Reading an antibody interface on a Taenia asiatica peptidylprolyl isomerase

The starting design is an antibody Fv directed at peptidylprolyl isomerase from Taenia asiatica. No experimental measurements are involved, so all structures and binding effects are computational predictions.

Target: MKRITRQGHSPFLPSSSDIATIHYVGWYHYGKNHGELFDSSRARNKPIRVSLCHAYPIKAFAVAIKTMKCGEICEIIVFPDYAYYDPHIRRYEIELISFSGILFQGNSSYIIK

Starting design: VH: QVQLVQSGAEVKKPGSSVKVSCKASGGTFSNLPISWVRQAPGQGLEWMGWIVPSDGDTNYAQKFQGRVIITADESSNTAYMELNSLKSEDTAVYYCAKEEYYRGPDGPRDYSSYLGIWGQGTMVTVSS VL: DIVLTQTPLSLPVSLGDQASISCRSSQSLEDSFGNNNLHWYLQKPGQSPKLLIYKVSNRYSGVPDRFSGSGSGTDFTLKISRVEAEDLGVYFCSQFDIGITTTFGAGTKLELK

Computed backbone of the complex, before any changes:
């Protein structure tokens, strides 16, 4: 489940071979911990890198990022199979800062935000 | 279990090109990269680049940028590495290697990726 | 670029000796989720490299328990508690920047005195 909260602006979407740089914030969703913050790259003031072909670090990030333009902010609801293999459902806010791929002669696949 | 089988040894003259093949058997390529790694006689391992076979995208080590072309033919389960403008310093065994990964119960906190499956190697000798 | 420095480059041993091989990285290998993708390979004469230890300390399938790995950040060690003849060959450390690059140390030759 994905909802865009800020529109992005890049001419291309990320591909499987790209590394994406993102910020994210994560909350537990439903249950006794509902609404509790459990992680934030913004709190650390350090974006993370996501490998799309490896679906690393979190599988749901790779799925969402492939649909995002640079500068987009989205919200996703993530079931356990797509994140940590525990029983928690999670809500994430994801900002796609940039992504990069392999430069082809005559056709660029590399985008700087 | 996937195995990687490479083309046979080659002898080349300086200035020429070589194209080494790497065929997967006992399975198919995954969405994970296939890497090429070379080893000059008596020397260490040198990563050259990788390809994602499903979409053909590549990443090359800076040293080889402009001289190496890595391709894949998904229908034949075969990857290729072409090295141009050969010099005597390019005399080496060329390996293809397939990535494997491990993802444990703690998800992203218990993840690794590594070159788990290696081809037998292809000796390329460059001499005048 | 990450540089891996192995010491020693040659390690003469007698069978039954303990052996210790060092790998030092020019920068920390720990990623945002605490993973250190530092691996050890063994290449026996005339063979392809084979994975021995992945992610610092985990033995690959079929690897005897006399092999152990340790370390974090920039300093990593491979130990062999009792060297056997089948352990002779060249040991490489390798870092794996997921979705980007792989680099190797120069190798340590384990050989009989």
């Amino acid at each position: 489940m994905k909802r865009i909260t800020r529109q992005g602006h890049s001419p291309f979407l990320p591909s499987s071979s790209d590394i994406a740089t993102i910020h994210y914030v994560g909350w537990y969703h439903y249950g006794k911990n509902h609404g509790e913050l459990f992680d934030s790259s913004r709190a650390r003031n350090k974006p993370i890198r996501v490998s799309l072909c490896h679906a690393y670090p979190i599988k749901a990030f790779a799925v969402a990022i492939k649909t995002m333009k640079c500068g987009e902010i989205c919200e996703i609801i993530v079931f356990p199979d797509y994140a940590y293999y525990d029983p928690h459902i999670r809500r994430y806010e994801i900002e796609l800062i940039s992504f990069s791929g392999i430069l082809f002669q005559g056709n660029s696949s590399y985008i700087i935000k | 279990q996937v195995q990687l089988v490479q083309s046979g040894a080659e002898v080349k003259k300086p200035g020429s090109s070589v194209k080494v093949s790497c065929k997967a058997s006992g399975g198919t390529f995954s969405n994970l990269p296939i890497s090429w790694v070379r080893q000059a006689p008596g020397q260490g391992l040198e990563w050259m680049g990788w390809i994602v076979p499903s979409d053909g995208d590549t990443n090359y080590a800076q040293k080889f940028q402009g001289r190496v072309i890595i391709t894949a033919d998904e229908s034949s389960n075969t990857a290729y590495m072409e090295l141009n403008s050969l010099k005597s310093e390019d005399t080496a065994v060329y390996y293809c290697a397939k990535e494997e990964y491990y993802r444990g119960p703690d998800g992203p906190r218990d993840y690794s990726s590594y070159l788990g499956i290696w081809g037998q190697g292809t000796m390329v000798t460059v001499s005048s | 670029d990450i540089v891996l420095t192995q010491t020693p480059l040659s390690l003469p041993v007698s069978l039954g000796d303990q052996a210790s091989i060092s790998c030092r990285s020019s920068q920390s290998l720990e990623d945002s989720f605490g993973n250190n993708n530092l691996h050890w390979y063994l290449q026996k004469p005339g063979q392809s490299p084979k994975l021995l230890i992945y992610k610092v300390s985990n033995r690959y399938s079929g690897v005897p328990d006399r092999f152990s790995g340790s370390g974090s950040g920039t300093d990593f060690t491979l130990k062999i508690s009792r060297v056997e003849a089948e352990d002779l060959g060249v040991y490489f450390c390798s870092q794996f920047d997921i979705g980007i690059t792989t680099t190797f140390g120069a190798g340590t030759k384990l050989e009989l005195k």

Numbering runs sequentially along each chain. The Fv sits over the target loop C53 to I58. Heavy-chain E99 hydrogen-bonds to target H54, while light-chain D31 and heavy-chain Y111 meet target Y56. To one side, CDR-H2 reaches target S15 and S17. Each candidate is made from, and compared with, the best design so far, called the template.

Problem. Explain what light-chain D31G does to predicted binding.

Solution. It impairs it. In CDR-L1, D31 hydrogen-bonds to target Y56 and packs against it. Glycine has no side chain for either job and may loosen the loop, which could be why the candidate cannot be placed reliably. The template stays.

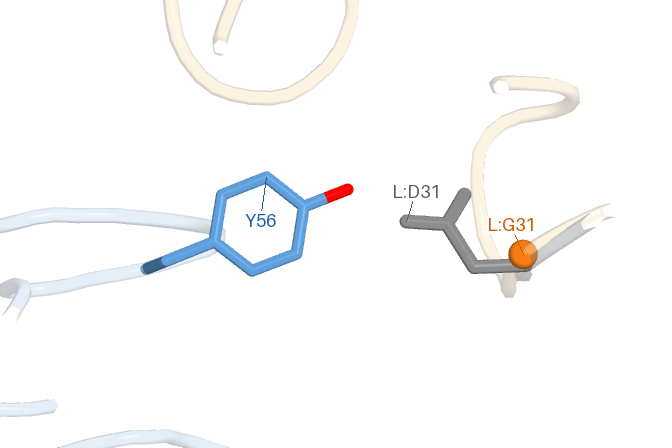
Light-chain D31G laid onto the template's pose near target Y56, with the old side chain gray, the new one orange and target residues blue. Only one of the repeated predictions is pictured each time, with dashes for its possible hydrogen bonds; the text counts only contacts that most of the models share.

Problem. True or false: heavy-chain L32Q with light-chain F33K would cost some predicted binding.

Solution. True, and the pair is dropped. Heavy-chain L32 in CDR-H1 rests on target H54, and light-chain F33 in CDR-L1 covers target I48 and P57. Polar replacements probably suit these packing roles poorly, but the new pose is uncertain and neither mutation is tested alone.

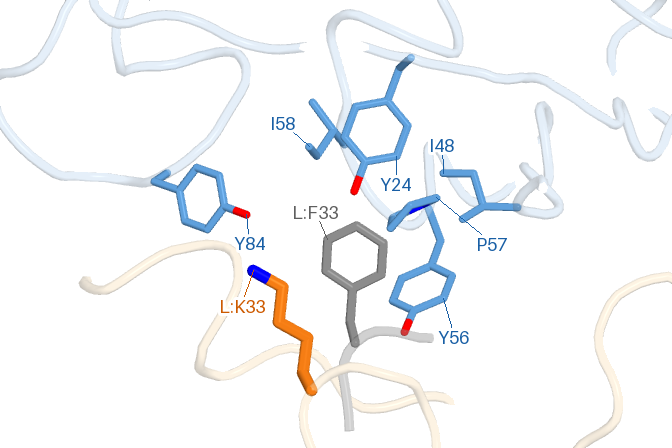
Light-chain F33K laid onto the template's pose, with target I48, Y56 and P57.

Problem. Is predicted binding worse or better with heavy-chain T58I?

Solution. Worse, so threonine stays. This CDR-H2 residue has no steady target contact, and the candidate yields no dependable pose. The contacts do not explain the loss.

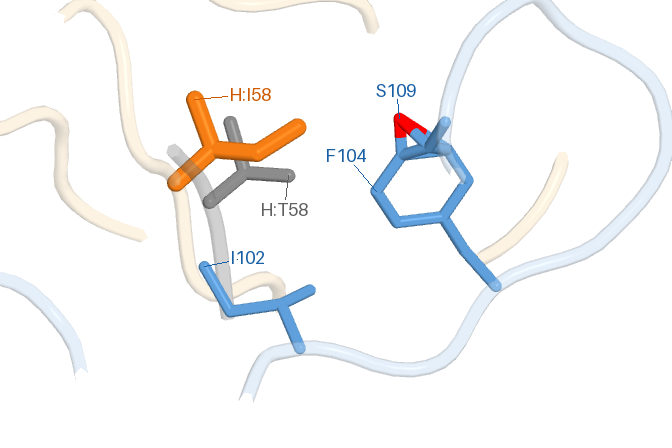
Heavy-chain T58I with target I102, F104 and S109.

Problem. Is the heavy-chain Y101F/R103H candidate expected to bind more tightly than the template?

Solution. Yes, it is predicted to, and it becomes the template. In CDR-H3, Y101 has no steady contact, whereas F101, lacking the hydroxyl, packs against target H54 and A55. H103 keeps the arginine's hydrogen bond to the target A55 backbone, loses the one to P57, and trades packing on Y85 for K59. Elsewhere, heavy-chain W50 gains target C53, while light-chain N35 loses its bond to target Y56. Closer ring packing and less positive charge beside K59 may both help, but the credit cannot be divided.

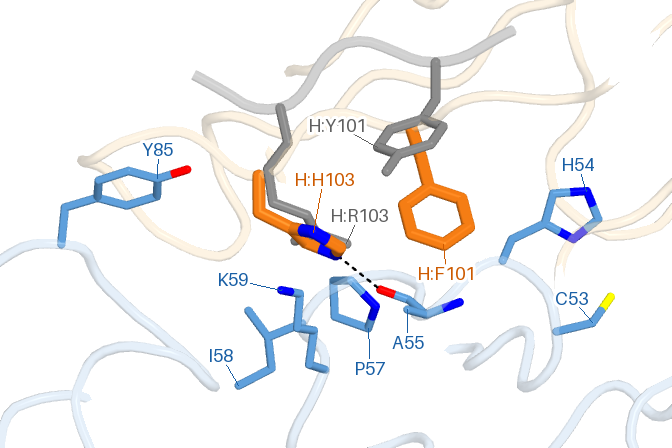
Heavy-chain Y101F/R103H with target H54, A55, P57, K59 and Y85.

Problem. What does light-chain F96L do to modelled binding?

Solution. It impairs it severely and is discarded. F96 in CDR-L3 packs against target H54, and with leucine no convincing pose emerges. Leucine is also hydrophobic, so the ring's size or flat face probably matters.

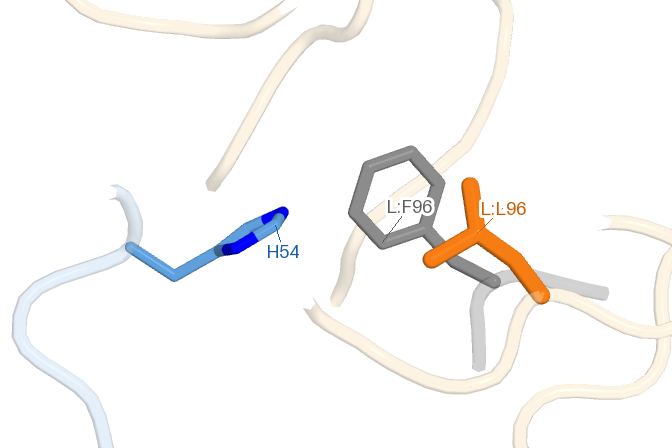
Light-chain F96L beside target H54.

Problem. True or false: heavy-chain P105W/Y111V would cost some predicted binding.

Solution. True, a great deal, and the template stays. In CDR-H3, P105 only grazes target Y84, but Y111 hydrogen-bonds to the target H54 backbone and packs on Y56 and P57. Valine lacks the tyrosine's reach and hydroxyl, and replacing proline could reshape the loop. Either might explain why the pose becomes unreliable.

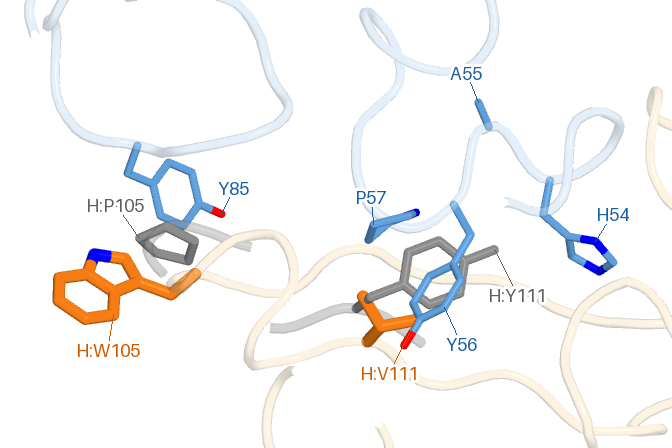
Heavy-chain P105W/Y111V with target H54, Y56, P57 and Y85.

Problem. Is computed binding worse or better with heavy-chain G107E?

Solution. Much worse, so glycine stays. G107 in CDR-H3 skims target I58, A83 and Y84. Glutamate may crowd a charge against this largely nonpolar patch or disfavor a turn that glycine allows, though no trustworthy pose shows which.

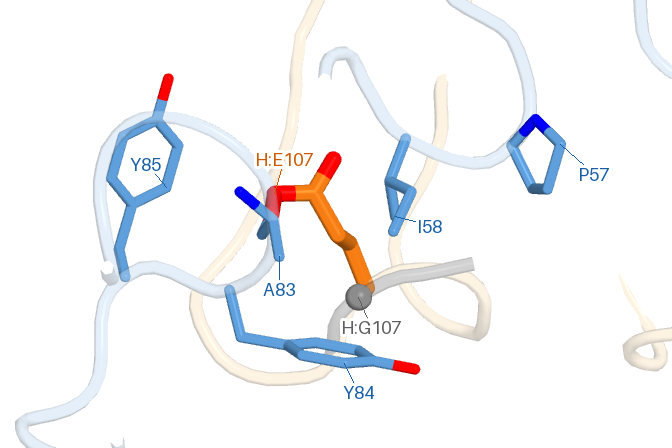
Heavy-chain G107E with target I58, A83 and Y84.

Problem. Is the light-chain S32T candidate predicted to bind more tightly than the template?

Solution. Yes, and it becomes the template. The CDR-L1 serine brushes target Y56; threonine, with its extra methyl, also brushes I48. Meanwhile, light-chain D97 loses its salt bridge to target R49, and light-chain I98 leaves target H54. These contacts do not readily explain the gain.

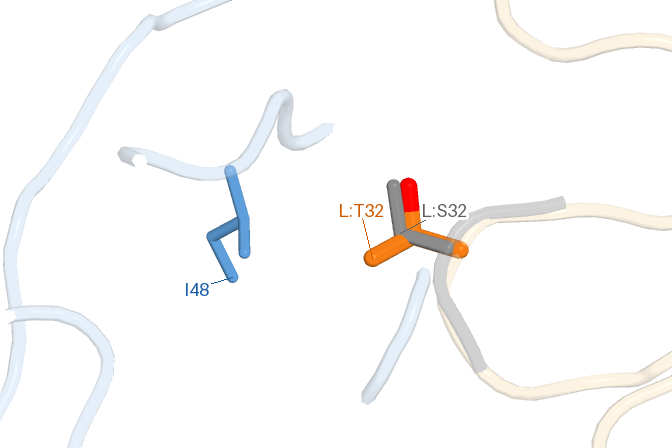
Light-chain S32T near target I48.

Problem. Explain how heavy-chain F101M/H103Y affects predicted binding.

Solution. It weakens it greatly and is dropped. In this template, F101 covers target C53, H54 and A55, while H103 bonds to the target A55 backbone and packs on K59 and Y85. Flexible methionine may replace the ring poorly, or tyrosine may be too long for histidine's place. The candidate's position is unresolved.

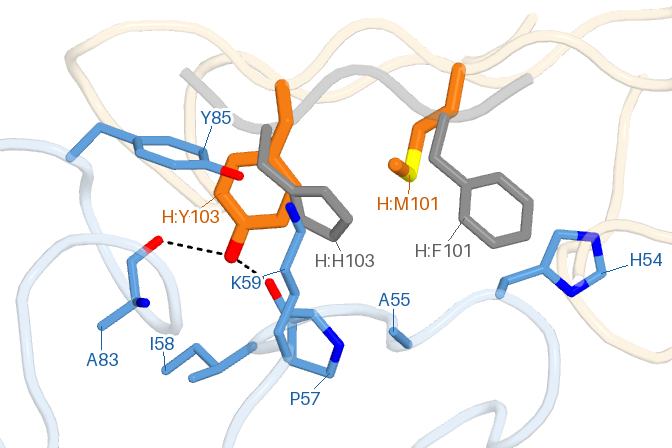
Heavy-chain F101M/H103Y with target H54, A55, K59 and Y85.

Problem. True or false: heavy-chain D106R with light-chain F96W would cost some predicted binding.

Solution. False; predicted binding improves, and both enter the template. Heavy-chain position 106 in CDR-H3 only skims target Y84, before and after. Light-chain W96 keeps the packing on target H54, adds a hydrogen bond to it and reaches Y56. Light-chain I98 gains target I19, V50 and S51, while contacts with target F104 fade. A larger ring with an NH donor is a plausible cause, consistent with the leucine result, but W96 is not tested alone.

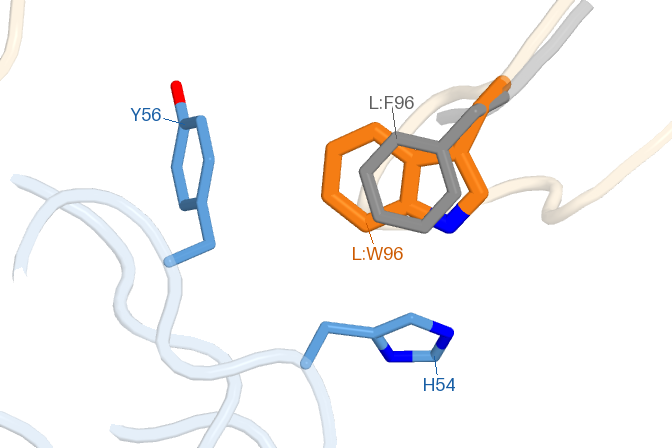
Light-chain F96W with target H54 and Y56.

Problem. Is predicted binding worse or better with heavy-chain S112A and light-chain Y60A?

Solution. Neither; it is about the same, and the template stays. Neither the CDR-H3 position nor the CDR-L2 position touches the target steadily, before or after, which probably explains the tolerance. Heavy-chain H103 loses packing on target I58 at little apparent cost.

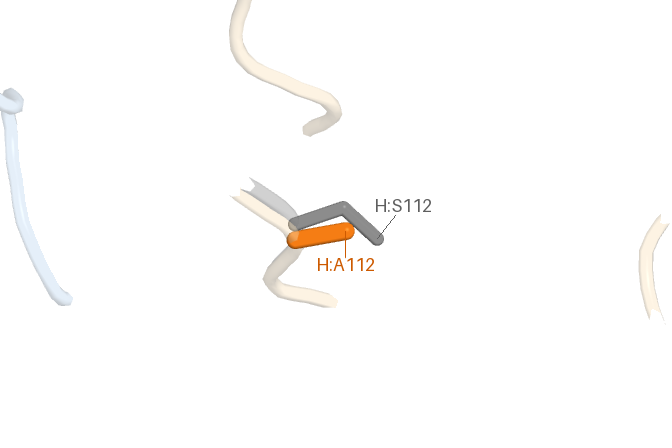
Heavy-chain S112A, with no target residue close enough to draw.

Problem. Is the heavy-chain F101V/H103E candidate expected to bind more tightly than the template?

Solution. No; predicted binding is far weaker, and the pair is dropped. F101 packs on target C53 and H54, whereas the smaller valine hardly reaches H54. E103 forms a salt bridge with target K59 and a hydrogen bond with Y85, but gives up the A55 backbone bond. Light-chain W96 also loses its bond to target H54. The new charge pair apparently cannot make up for a looser hold on the target loop.

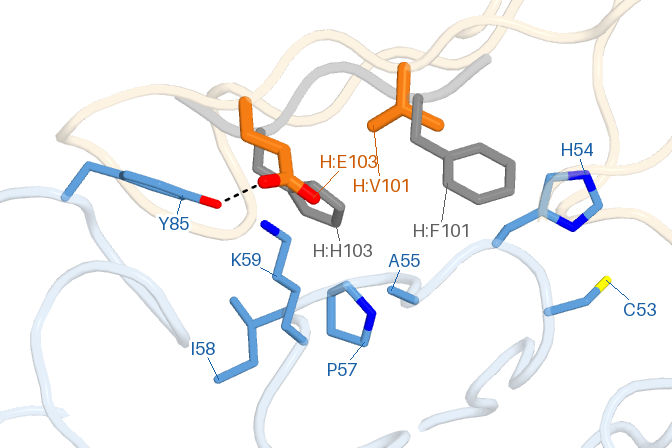
Heavy-chain F101V/H103E with target C53, H54, A55, K59 and Y85.

Problem. What does heavy-chain F101I/Y111K do to computed binding?

Solution. It impairs it sharply, and the template stays. The mutations remove the rings lying against target C53 and H54 and against Y56 and P57, and no credible pose remains. Earlier candidates lacking either ring also fare badly, suggesting that aromatics suit both positions, though each carries a second mutation.

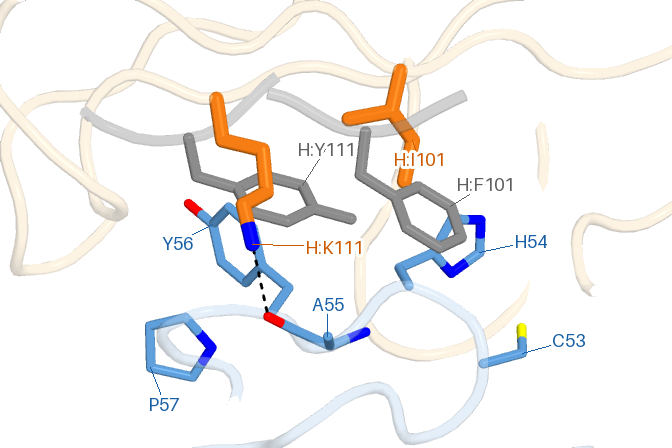
Heavy-chain F101I/Y111K with target C53, H54, Y56 and P57.

Problem. True or false: light-chain N58E would cost some predicted binding.

Solution. False; predicted binding is retained, though the mutation is not adopted. Neither side chain at this CDR-L2 position engages the target steadily, so the added charge probably matters little. Heavy-chain F101 picks up target A55 without evident benefit.

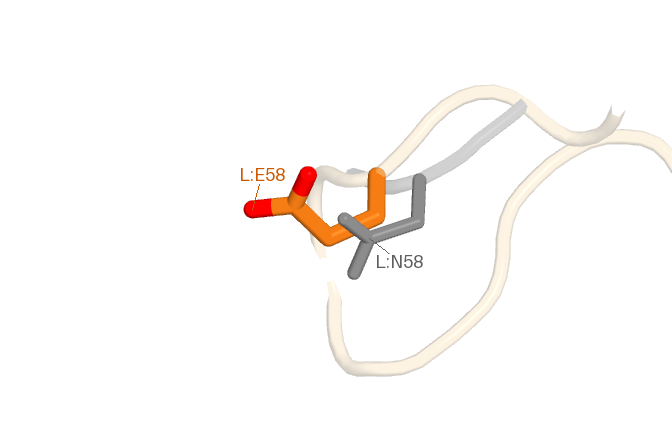
Light-chain N58E, with no target residue near enough to show.

Problem. Is modelled binding worse or better with heavy-chain D55Y?

Solution. Worse, so aspartate stays. D55 in CDR-H2 hydrogen-bonds to target S16; tyrosine packs on S16 instead and bonds to target K66. Heavy-chain V52 loses target S16, and heavy-chain D57 loses its bond to target S15 while gaining one to S16. The bulky ring seems to disturb a serine-rich patch better served by a short acceptor.

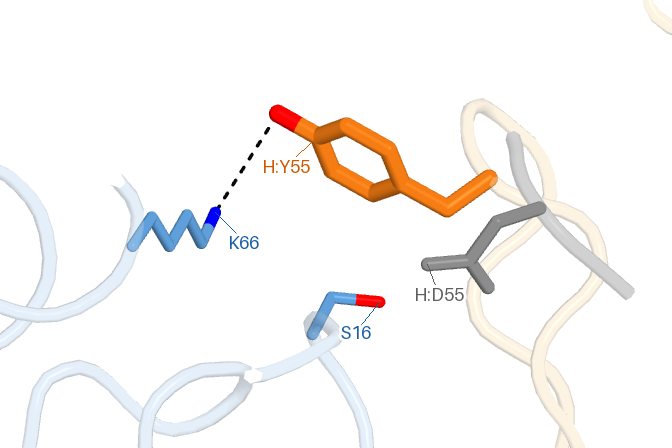
Heavy-chain D55Y with target S16 and K66.

Problem. Is the heavy-chain E99K candidate predicted to bind more tightly than the template?

Solution. No; predicted binding is weaker, and glutamate stays. E99 in CDR-H3 hydrogen-bonds to target H54, whereas lysine only packs against it. The pose shifts, and light-chain I98 leaves target S51. The histidine probably favors an acceptor here, a role lysine cannot fill.

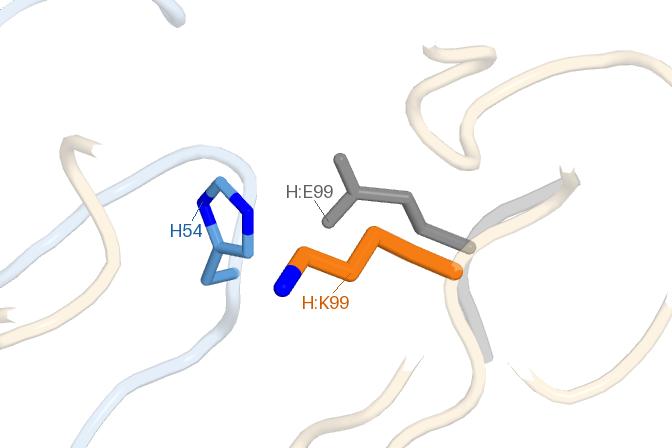
Heavy-chain E99K beside target H54.

Problem. Explain what light-chain G99S does to predicted binding.

Solution. It leaves it essentially unchanged, and the template stays. The CDR-L3 glycine lightly touches target I19, R49 and I102, while serine hydrogen-bonds to R49. Such a bond may do little more than replace one to water.

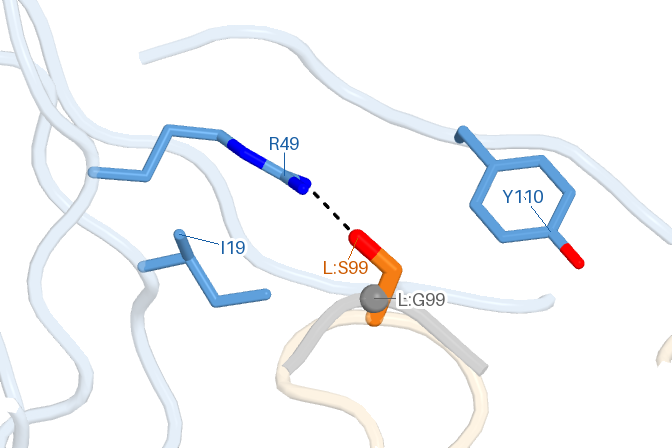
Light-chain G99S with target I19, R49 and Y110.

The best design carries heavy-chain Y101F/R103H/D106R and light-chain S32T/F96W. Its predicted binding is far better than that of the starting design, with moderate confidence in the modelled interface.

Final design: VH: QVQLVQSGAEVKKPGSSVKVSCKASGGTFSNLPISWVRQAPGQGLEWMGWIVPSDGDTNYAQKFQGRVIITADESSNTAYMELNSLKSEDTAVYYCAKEEFYHGPRGPRDYSSYLGIWGQGTMVTVSS VL: DIVLTQTPLSLPVSLGDQASISCRSSQSLEDTFGNNNLHWYLQKPGQSPKLLIYKVSNRYSGVPDRFSGSGSGTDFTLKISRVEAEDLGVYFCSQWDIGITTTFGAGTKLELK

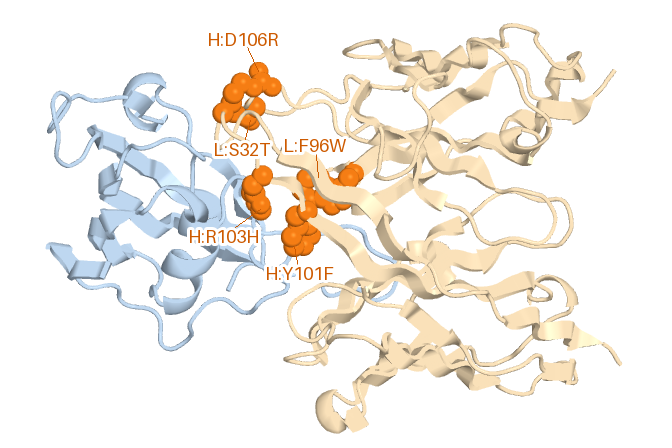
The final complex, with the target pale blue, the binder pale orange and side chains that differ from the start as orange spheres.

The predictions favor a binder that surrounds the target loop from C53 to P57 with aromatic rings and well-placed hydrogen bonds. That means phenylalanine at heavy-chain 101, tyrosine at heavy-chain 111 and a large aromatic at light-chain 96, with heavy-chain E99 bonding to target H54 and light-chain D31 to target Y56. Heavy-chain H103 reaches the target A55 backbone, and light-chain F33 and I98 supply nonpolar cover. Several of these preferences rest on paired mutations.

At the edges, the predictions favor short acids at heavy-chain 55 and 57 facing target S15 to S17, threonine at heavy-chain 58 and light-chain 32, and glycine at heavy-chain 107. They argue against swapping the central rings for nonaromatic side chains, reversing the charge at heavy-chain 99, or giving up contacts on the central loop for a salt bridge at its rim.